Interviewer: The target is a SnoaL-like domain-containing protein from Pseudomonadota, possibly one domain of it. Its site combines helix, strand and loop residues, and the binder is a 65-residue minibinder.

Target sequence: MLRSTLAAAALLATPAMAEIAGDPVTADTLLDRTEMIRIADALDAAVDAQDWPAARALFTDEIYVDFTSLVGGEPATIPADGLIAGWSANLTGEKSSFHLRGNHRISFDGADAALMQSHGYAWNQMPSGALEENGGNPMWEVWGTYTHSFTRTEDGWLVSAMTFTATAERGNDYVRNTPGS

Starting binder: DEMSEEELIKKAKKMLYQLLFGGGPNVDDADIDELIEEAEKFLDGNPDSEEIKILLEMLKVFRDN

Predicted complex (target, then binder):
Amino acid sequence: MLRSTLAAAALLATPAMAEIAGDPVTADTLLDRTEMIRIADALDAAVDAQDWPAARALFTDEIYVDFTSLVGGEPATIPADGLIAGWSANLTGEKSSFHLRGNHRISFDGADAALMQSHGYAWNQMPSGALEENGGNPMWEVWGTYTHSFTRTEDGWLVSAMTFTATAERGNDYVRNTPGS
Amino acid sequence: DEMSEEELIKKAKKMLYQLLFGGGPNVDDADIDELIEEAEKFLDGNPDSEEIKILLEMLKVFRDN
């Protein structure tokens, strides 16, 4: 079986810096739209619960990641296990997180690929006792736009790309950057 | 001095976080190359360490692209 993975990834893995309006809803897309929203919500819930097997299960084996608006550097296509390894090294122990998304706009590219933009808000928090000499504030917060690319696979829809465009942040950068105890 | 497996895993995962999601000082190519060298040295003596092999492959993505 020939898989056109490269074409689908290239079309939907390229992050859109511009806002999309999304496609009009039709009967043919209702279940797919509902499932995509469910998956992104489950991902945020899994991350906030530090349930890394649950989070991993929602990604394709390789994923394009672009958080360079927040952190600089270059976007990368990596194994999803690498994404989870990096994420879990920071959000661990008594460090907690919260993610909230809304304003979903979904655009389909054929039957097996789609892109969803949403507005997001997140915070990280550390126990206050560790912070006296490192800014004092136990919180870091961020607002921005997520773009999730979805690819329909033999296992259903999975996230194949994730881009975050930060528009505002506040609080203590030490909290964002420092692994939990 | 040689790092333990646990220390190397922790350092590699921290660097992956910084490359993907972190802020603060840039992780430059020399920092990545140094960690790759440390991981390769560890694997020469410990060829069955699957977690280090996986982390090494992931770090190399940031050097080849």
């Amino acid at each position: 079986m020939l898989r056109s993975t490269l074409a689908a990834a290239a079309l939907l893995a390229t992050p859109a810096m511009a806002e999309i309006a999304g496609d009009p809803v039709t009967a043919d897309t209702l279940l797919d739209r509902t499932e995509m929203i469910r998956i992104a919500d489950a991902l945020d819930a899994a991350v906030d619960a530090q349930d890394w097997p649950a989070a991993r299960a929602l990604f394709t084996d390789e994923i394009y990641v672009d958080f360079t608006s927040l952190v600089g550097g270059e976007p990368a296509t990596i194994p999803a296990d690498g994404l989870i390894a990096g994420w879990s090294a920071n959000l661990t122990g008594e460090k907690s997180s919260f993610h909230l998304r809304g304003n979903h706009r979904i655009s389909f590219d054929g039957a097996d690929a789609a892109l969803m933009q949403s507005h997001g808000y997140a915070w990280n928090q550390m126990p206050s006792g560790a912070l006296e000499e490192n800014g004092g504030n136990p919180m870091w917060e961020v607002w921005g736009t997520y773009t999730h690319s979805f690819t329909r696979t033999e296992d259903g829809w999975l996230v194949s790309a994730m881009t975050f465009t930060a528009t505002a942040e506040r609080g203590n950068d030490y909290v964002r950057n420092t692994p939990g105890s | 001095d040689e790092m333990s497996e646990e220390e190397l895993i922790k350092k590699a995962k921290k660097m992956l976080y910084q490359l993907l999601f972190g802020g603060g000082p840039n992780v430059d190519d020399a920092d990545i190359d140094e960690l790759i060298e440390e991981a390769e040295k560890f694997l020469d003596g410990n060829p069955d360490s699957e977690e280090i092999k996986i982390l090494l492959e992931m770090l190399k993505v940031f050097r080849d692209n």

How do they meet?

Designer: Every structure and outcome here is a computed prediction, with nothing measured. On the binder's first helix, Leu20 and Phe21 cover a hydrophobic target patch of Val65, Phe67, Ile78, Leu83 and Trp87. Its third helix lies along the target's Ala76 to Gly82.

Interviewer: What does Ile54Val + Val61Ile do?

Designer: It ranks better and becomes the baseline. On the third helix, Ile61 keeps the contact with target Ile78 and adds Pro79, while position 54 has no stable contact either way. Binder Tyr17 loses its hydrogen bond to target Asn90. The extra carbon at 61 may help, but neither substitution is isolated.

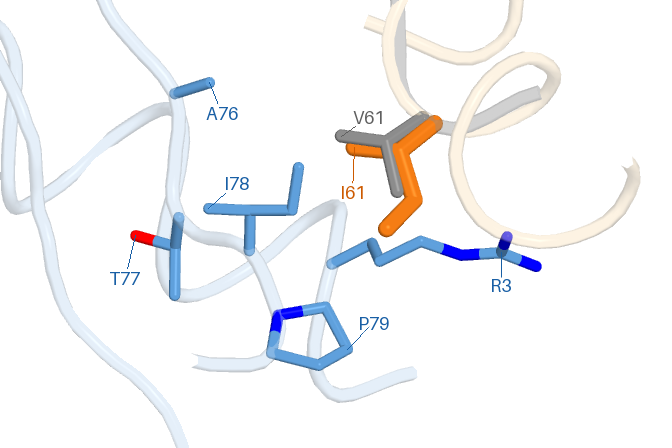
Val61Ile near target Ile78 and Pro79, with the old side chain gray, the new one orange and target residues blue. Dashes in these pictures mark polar contacts in a single prediction; the text follows the consensus of the predictions, so the two can differ.

Interviewer: And Tyr17Phe, on the first helix?

Designer: It ranks about level, so the baseline stays. Either ring rests against target Gly86 and Asn90. The hydrogen bond to the backbone of target Arg176 disappears with the hydroxyl, and apparently matters little.

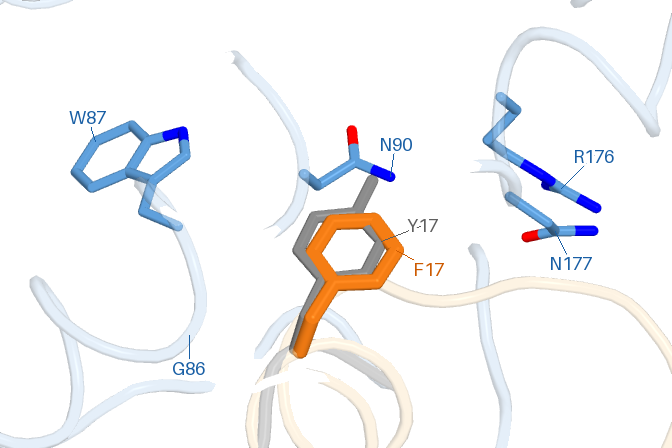
Tyr17Phe beside target Gly86, Asn90 and Arg176.

Interviewer: What about Lys13Met + Gly22Met + Met58Ala + Leu59Val?

Designer: The set is predicted to be harmless, but isn't kept. Met13 adds target Ala89 and Met22 settles against target Asn177, whereas Ala58 gives up target Asp81 and Gly82. Position 59 stays off the interface. Gains and losses may cancel.

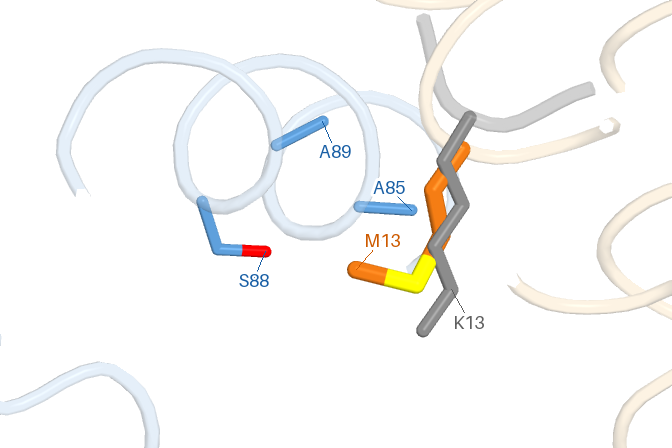
Lys13Met with target Ala85, Ser88 and Ala89.

Interviewer: How does Leu19Lys + Leu20Ile + Phe21Ile + Asp64Ser fare?

Designer: It scores far below the baseline, with no reliable bound arrangement. Of these positions, only 20 and 21 steadily touch the target in the baseline, so I suspect that beta-branched isoleucines fit the hydrophobic patch poorly.

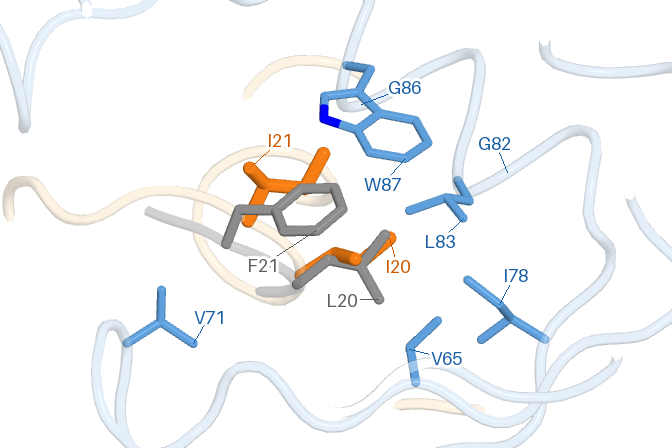
Leu20Ile + Phe21Ile near target Ile78, Leu83 and Trp87.

Interviewer: And Lys13Gln + Phe21Leu?

Designer: Predicted affinity is far lower, and the binder's placement is uncertain. Baseline Lys13 meets target Ala85, while Phe21 nestles among target Phe67, Leu83, Trp87 and Met162. Losing that broad ring seems the likelier cause.

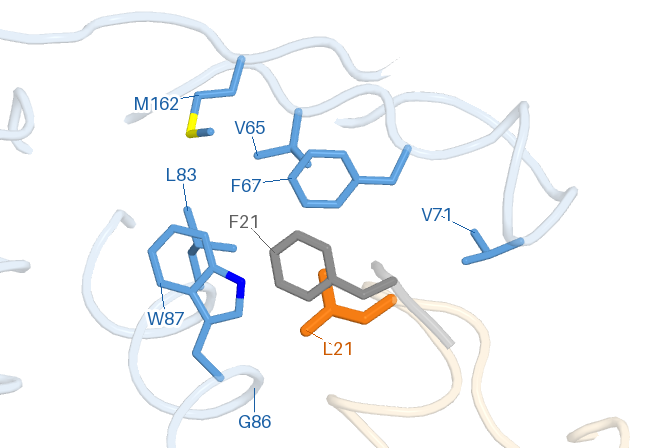
Phe21Leu among target Phe67, Leu83, Trp87 and Met162.

Interviewer: What happens with Lys13Ile + Leu20His + Phe21Met + Met58Val?

Designer: This candidate ranks far worse and gives no trustworthy contacts. Polar histidine and flexible methionine plausibly cover the hydrophobic patch less well than leucine and phenylalanine, though the other substitutions may contribute.

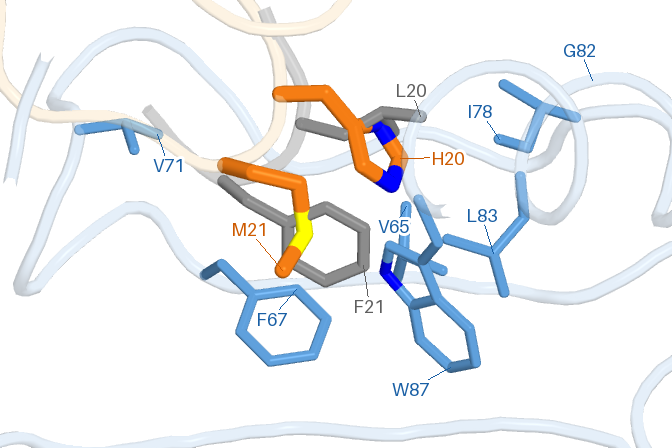
Leu20His + Phe21Met near target Phe67, Ile78, Leu83 and Trp87.

Interviewer: And Leu20Lys + Gly23Asn + Met58Phe + Ile61Met?

Designer: Together they are predicted to be very harmful, leaving no convincing complex. Lys20 would put a charge where leucine meets target Val65, Ile78 and Leu83. Burying a charge is costly, but that is only one possible cause here.

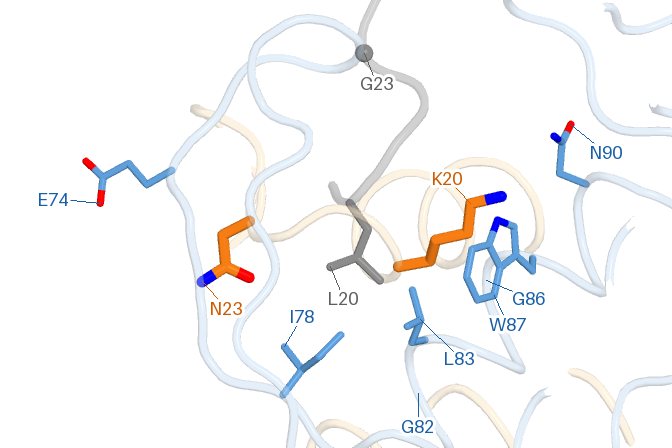
Leu20Lys + Gly23Asn with target Ile78, Leu83 and Trp87.

Interviewer: What about Phe21Tyr + Gly22Ala?

Designer: The pair scores far below the baseline, and the binder can't be placed with confidence. The hydrophobic surroundings of binder Phe21 may not accommodate a hydroxyl. Replacing Gly22, which skims target Val71, Arg176 and Asn177, could also matter.

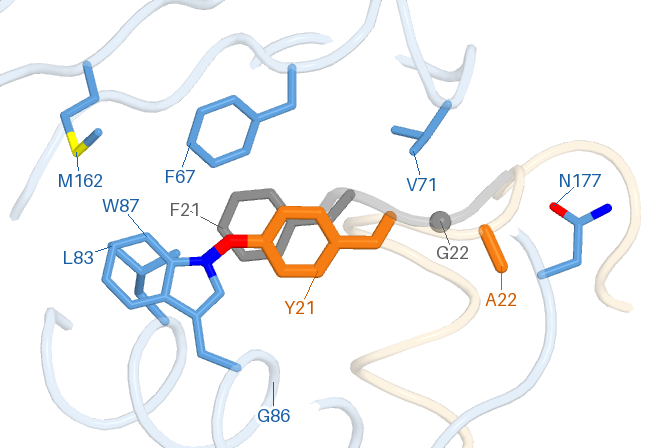
Phe21Tyr + Gly22Ala near target Phe67, Trp87 and Asn177.

Interviewer: How does Leu19Val + Asp64Glu compare?

Designer: It ranks worse. Val19 grazes target Val71, where leucine has no lasting contact, and position 64 stays clear of the target. The contacts don't explain the drop.

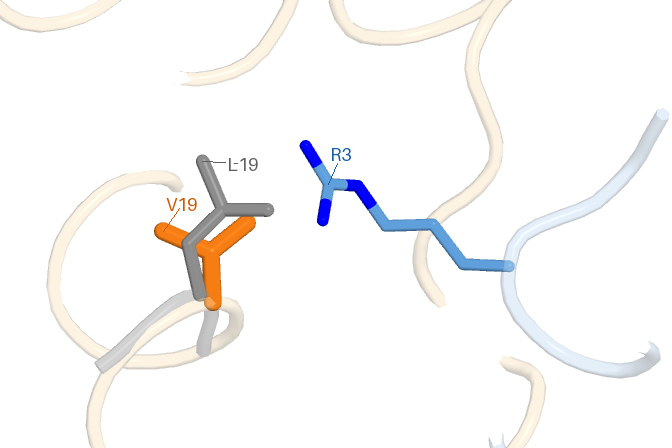
Leu19Val with target Arg3.

Interviewer: And Lys13Ala + Gly22Glu + Asn26Lys + Asp64Glu?

Designer: Predicted affinity is much lower, with no dependable structure for the complex. Ala13 shortens a side chain lying against target Ala85, and binder positions 22 and 26 gain charges near target Val71. Any of these could be responsible.

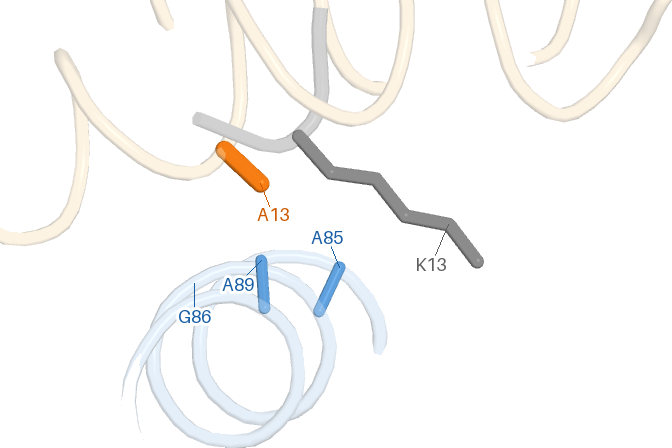
Lys13Ala beside target Ala85, Gly86 and Ala89.

Interviewer: What does Ile61Ser + Asp64Tyr do?

Designer: It scores below the baseline, which is still Ile54Val + Val61Ile. Small, polar Ser61 only brushes target Ile78 and loses Pro79, while Tyr64 finds no partner. Binder Tyr17 regains its hydrogen bond to target Asn90, but the lost hydrophobic contact probably outweighs it.

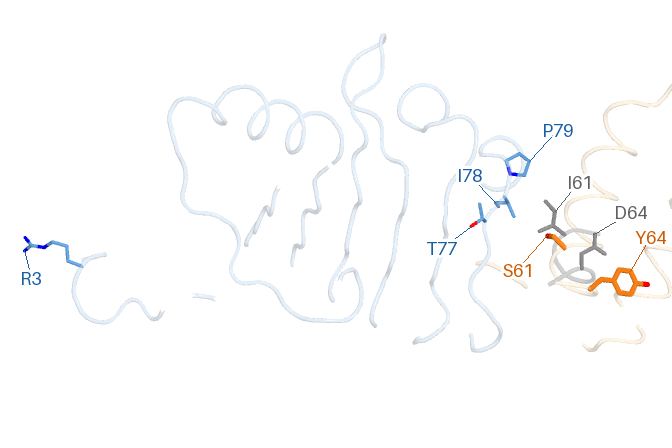
Ile61Ser + Asp64Tyr near target Thr77, Ile78 and Pro79.

Interviewer: And Asp1Ser + Glu2Asp + Tyr17Phe + Gly22Ile?

Designer: Predicted affinity is higher, and this becomes the baseline. Ile22 lies against target Asn177, Phe17 adds target Asn177 and Pro179, and positions 1 and 2 remain off the interface. The binder shifts, gaining a hydrogen bond from its Lys13 to target Ser88 while its Leu20 leaves target Val65. Since Tyr17Phe alone is neutral, Ile22 is a plausible contributor, perhaps jointly with it.

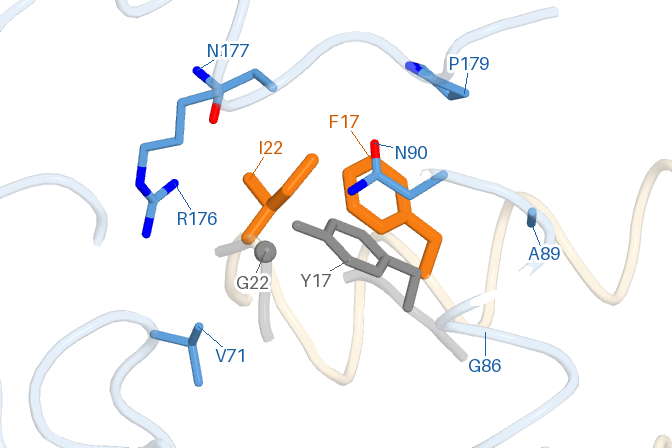
Tyr17Phe + Gly22Ile with target Asn90, Asn177 and Pro179.

Interviewer: What about Lys13Gln + Met58Ala?

Designer: The ranking is essentially unchanged, and so the baseline stays. Gln13 keeps target Ala85 but loses the bond to Ser88. Ala58 withdraws from target Ile78, which binder Leu20 and Phe62 now reach, perhaps compensating. Tolerance of Gln13 here also points toward Phe21Leu as the trouble in their earlier pairing.

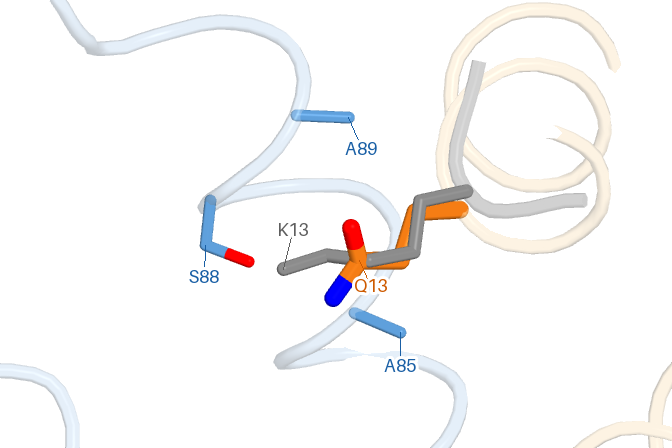
Lys13Gln beside target Ala85, Ser88 and Ala89.

Interviewer: How does Phe21Tyr + Glu57Gln fare?

Designer: It ranks worse. Tyr21 touches and hydrogen-bonds to target Trp87, but loses Phe67, Leu83 and Gly86. Gln57 keeps target Pro79 and removes a negative charge near target Glu62. That should ease repulsion, so the tyrosine is the likelier problem.

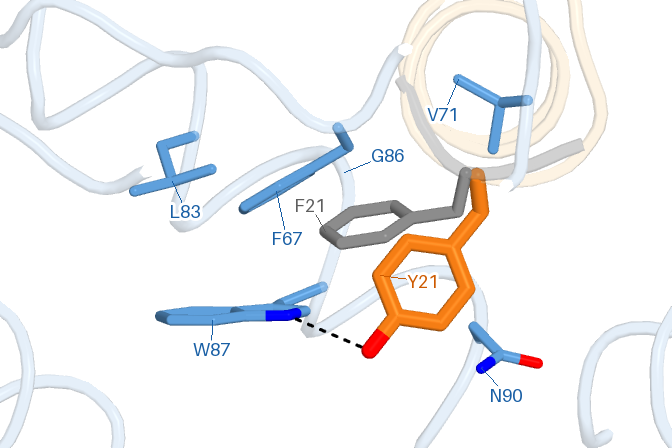
Phe21Tyr among target Phe67, Leu83, Gly86 and Trp87.

Interviewer: And Leu55Phe?

Designer: This substitution is predicted to be helpful and joins the baseline. From the third helix, leucine scarcely reaches target Ala85, whereas phenylalanine sits against it. The gain belongs to this change alone, probably because the larger ring covers alanine's methyl group.

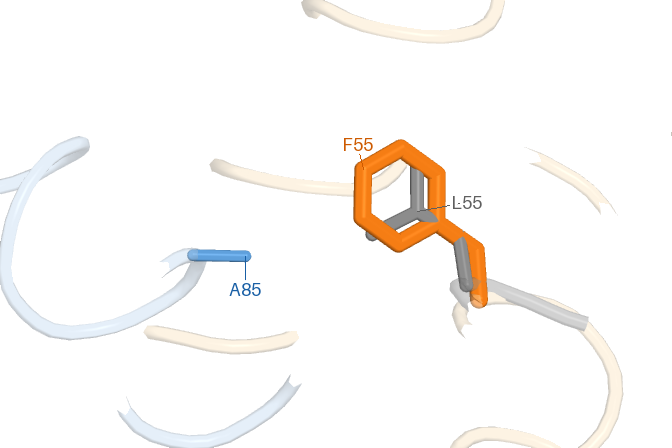
Leu55Phe beside target Ala85.

Interviewer: What happens with Gly24Arg + Asp44Glu + Met58Ala + Phe62Leu?

Designer: It scores above the baseline and is kept. Leu62 engages target Ile78, where baseline Phe62 has no stable contact, while Ala58 loosens from target Ile78, Pro79 and Gly82. Neither Arg24 in the loop nor Glu44 on the second helix holds a contact. Binder Leu16, Leu20 and Pro25 gain target Gly82, Ile78 and Gly72 respectively, although binder Lys13 loses its bond to target Ser88. Smaller side chains may let the helices settle differently, but no single substitution can take the credit.

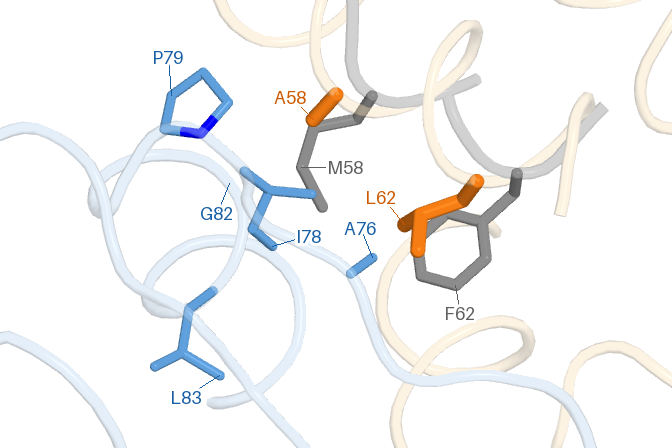
Met58Ala + Phe62Leu near target Ile78, Pro79 and Gly82.

Interviewer: Which design ranks best overall?

Designer: That candidate, which ranks far better than the start and has a confidently predicted interface.

Its sequence: SDMSEEELIKKAKKMLFQLLFIGRPNVDDADIDELIEEAEKFLEGNPDSEEIKVFLEALKILRDN

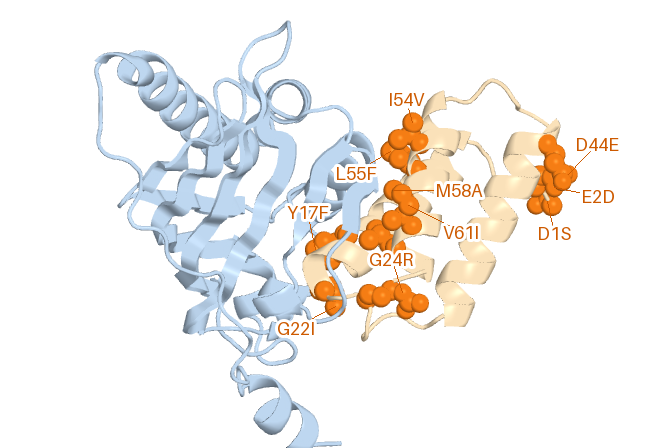
The whole final complex, with the target pale blue, the binder pale orange and side chains that differ from the start as orange spheres.

Interviewer: So what does this target want from a binder?

Designer: The predictions favor a hydrophobic center on the first helix, with Phe21 against target Phe67, Leu83, Gly86 and Trp87, and Leu20 against target Ile78 and Leu83. Every candidate replacing either ranks worse, though always with other substitutions present. Beside them, Phe17 and Ile22 together suit the surface around target Asn177.

On the third helix, they favor an aromatic ring at 55 over target Ala85, and aliphatic side chains at 61 and 62 against target Ile78. Position 58 can be small, and the hydrogen bonds from binder positions 13 and 17 appear dispensable. They argue against polar or charged residues at 20, a small polar one at 61, and even close relatives of phenylalanine at 21.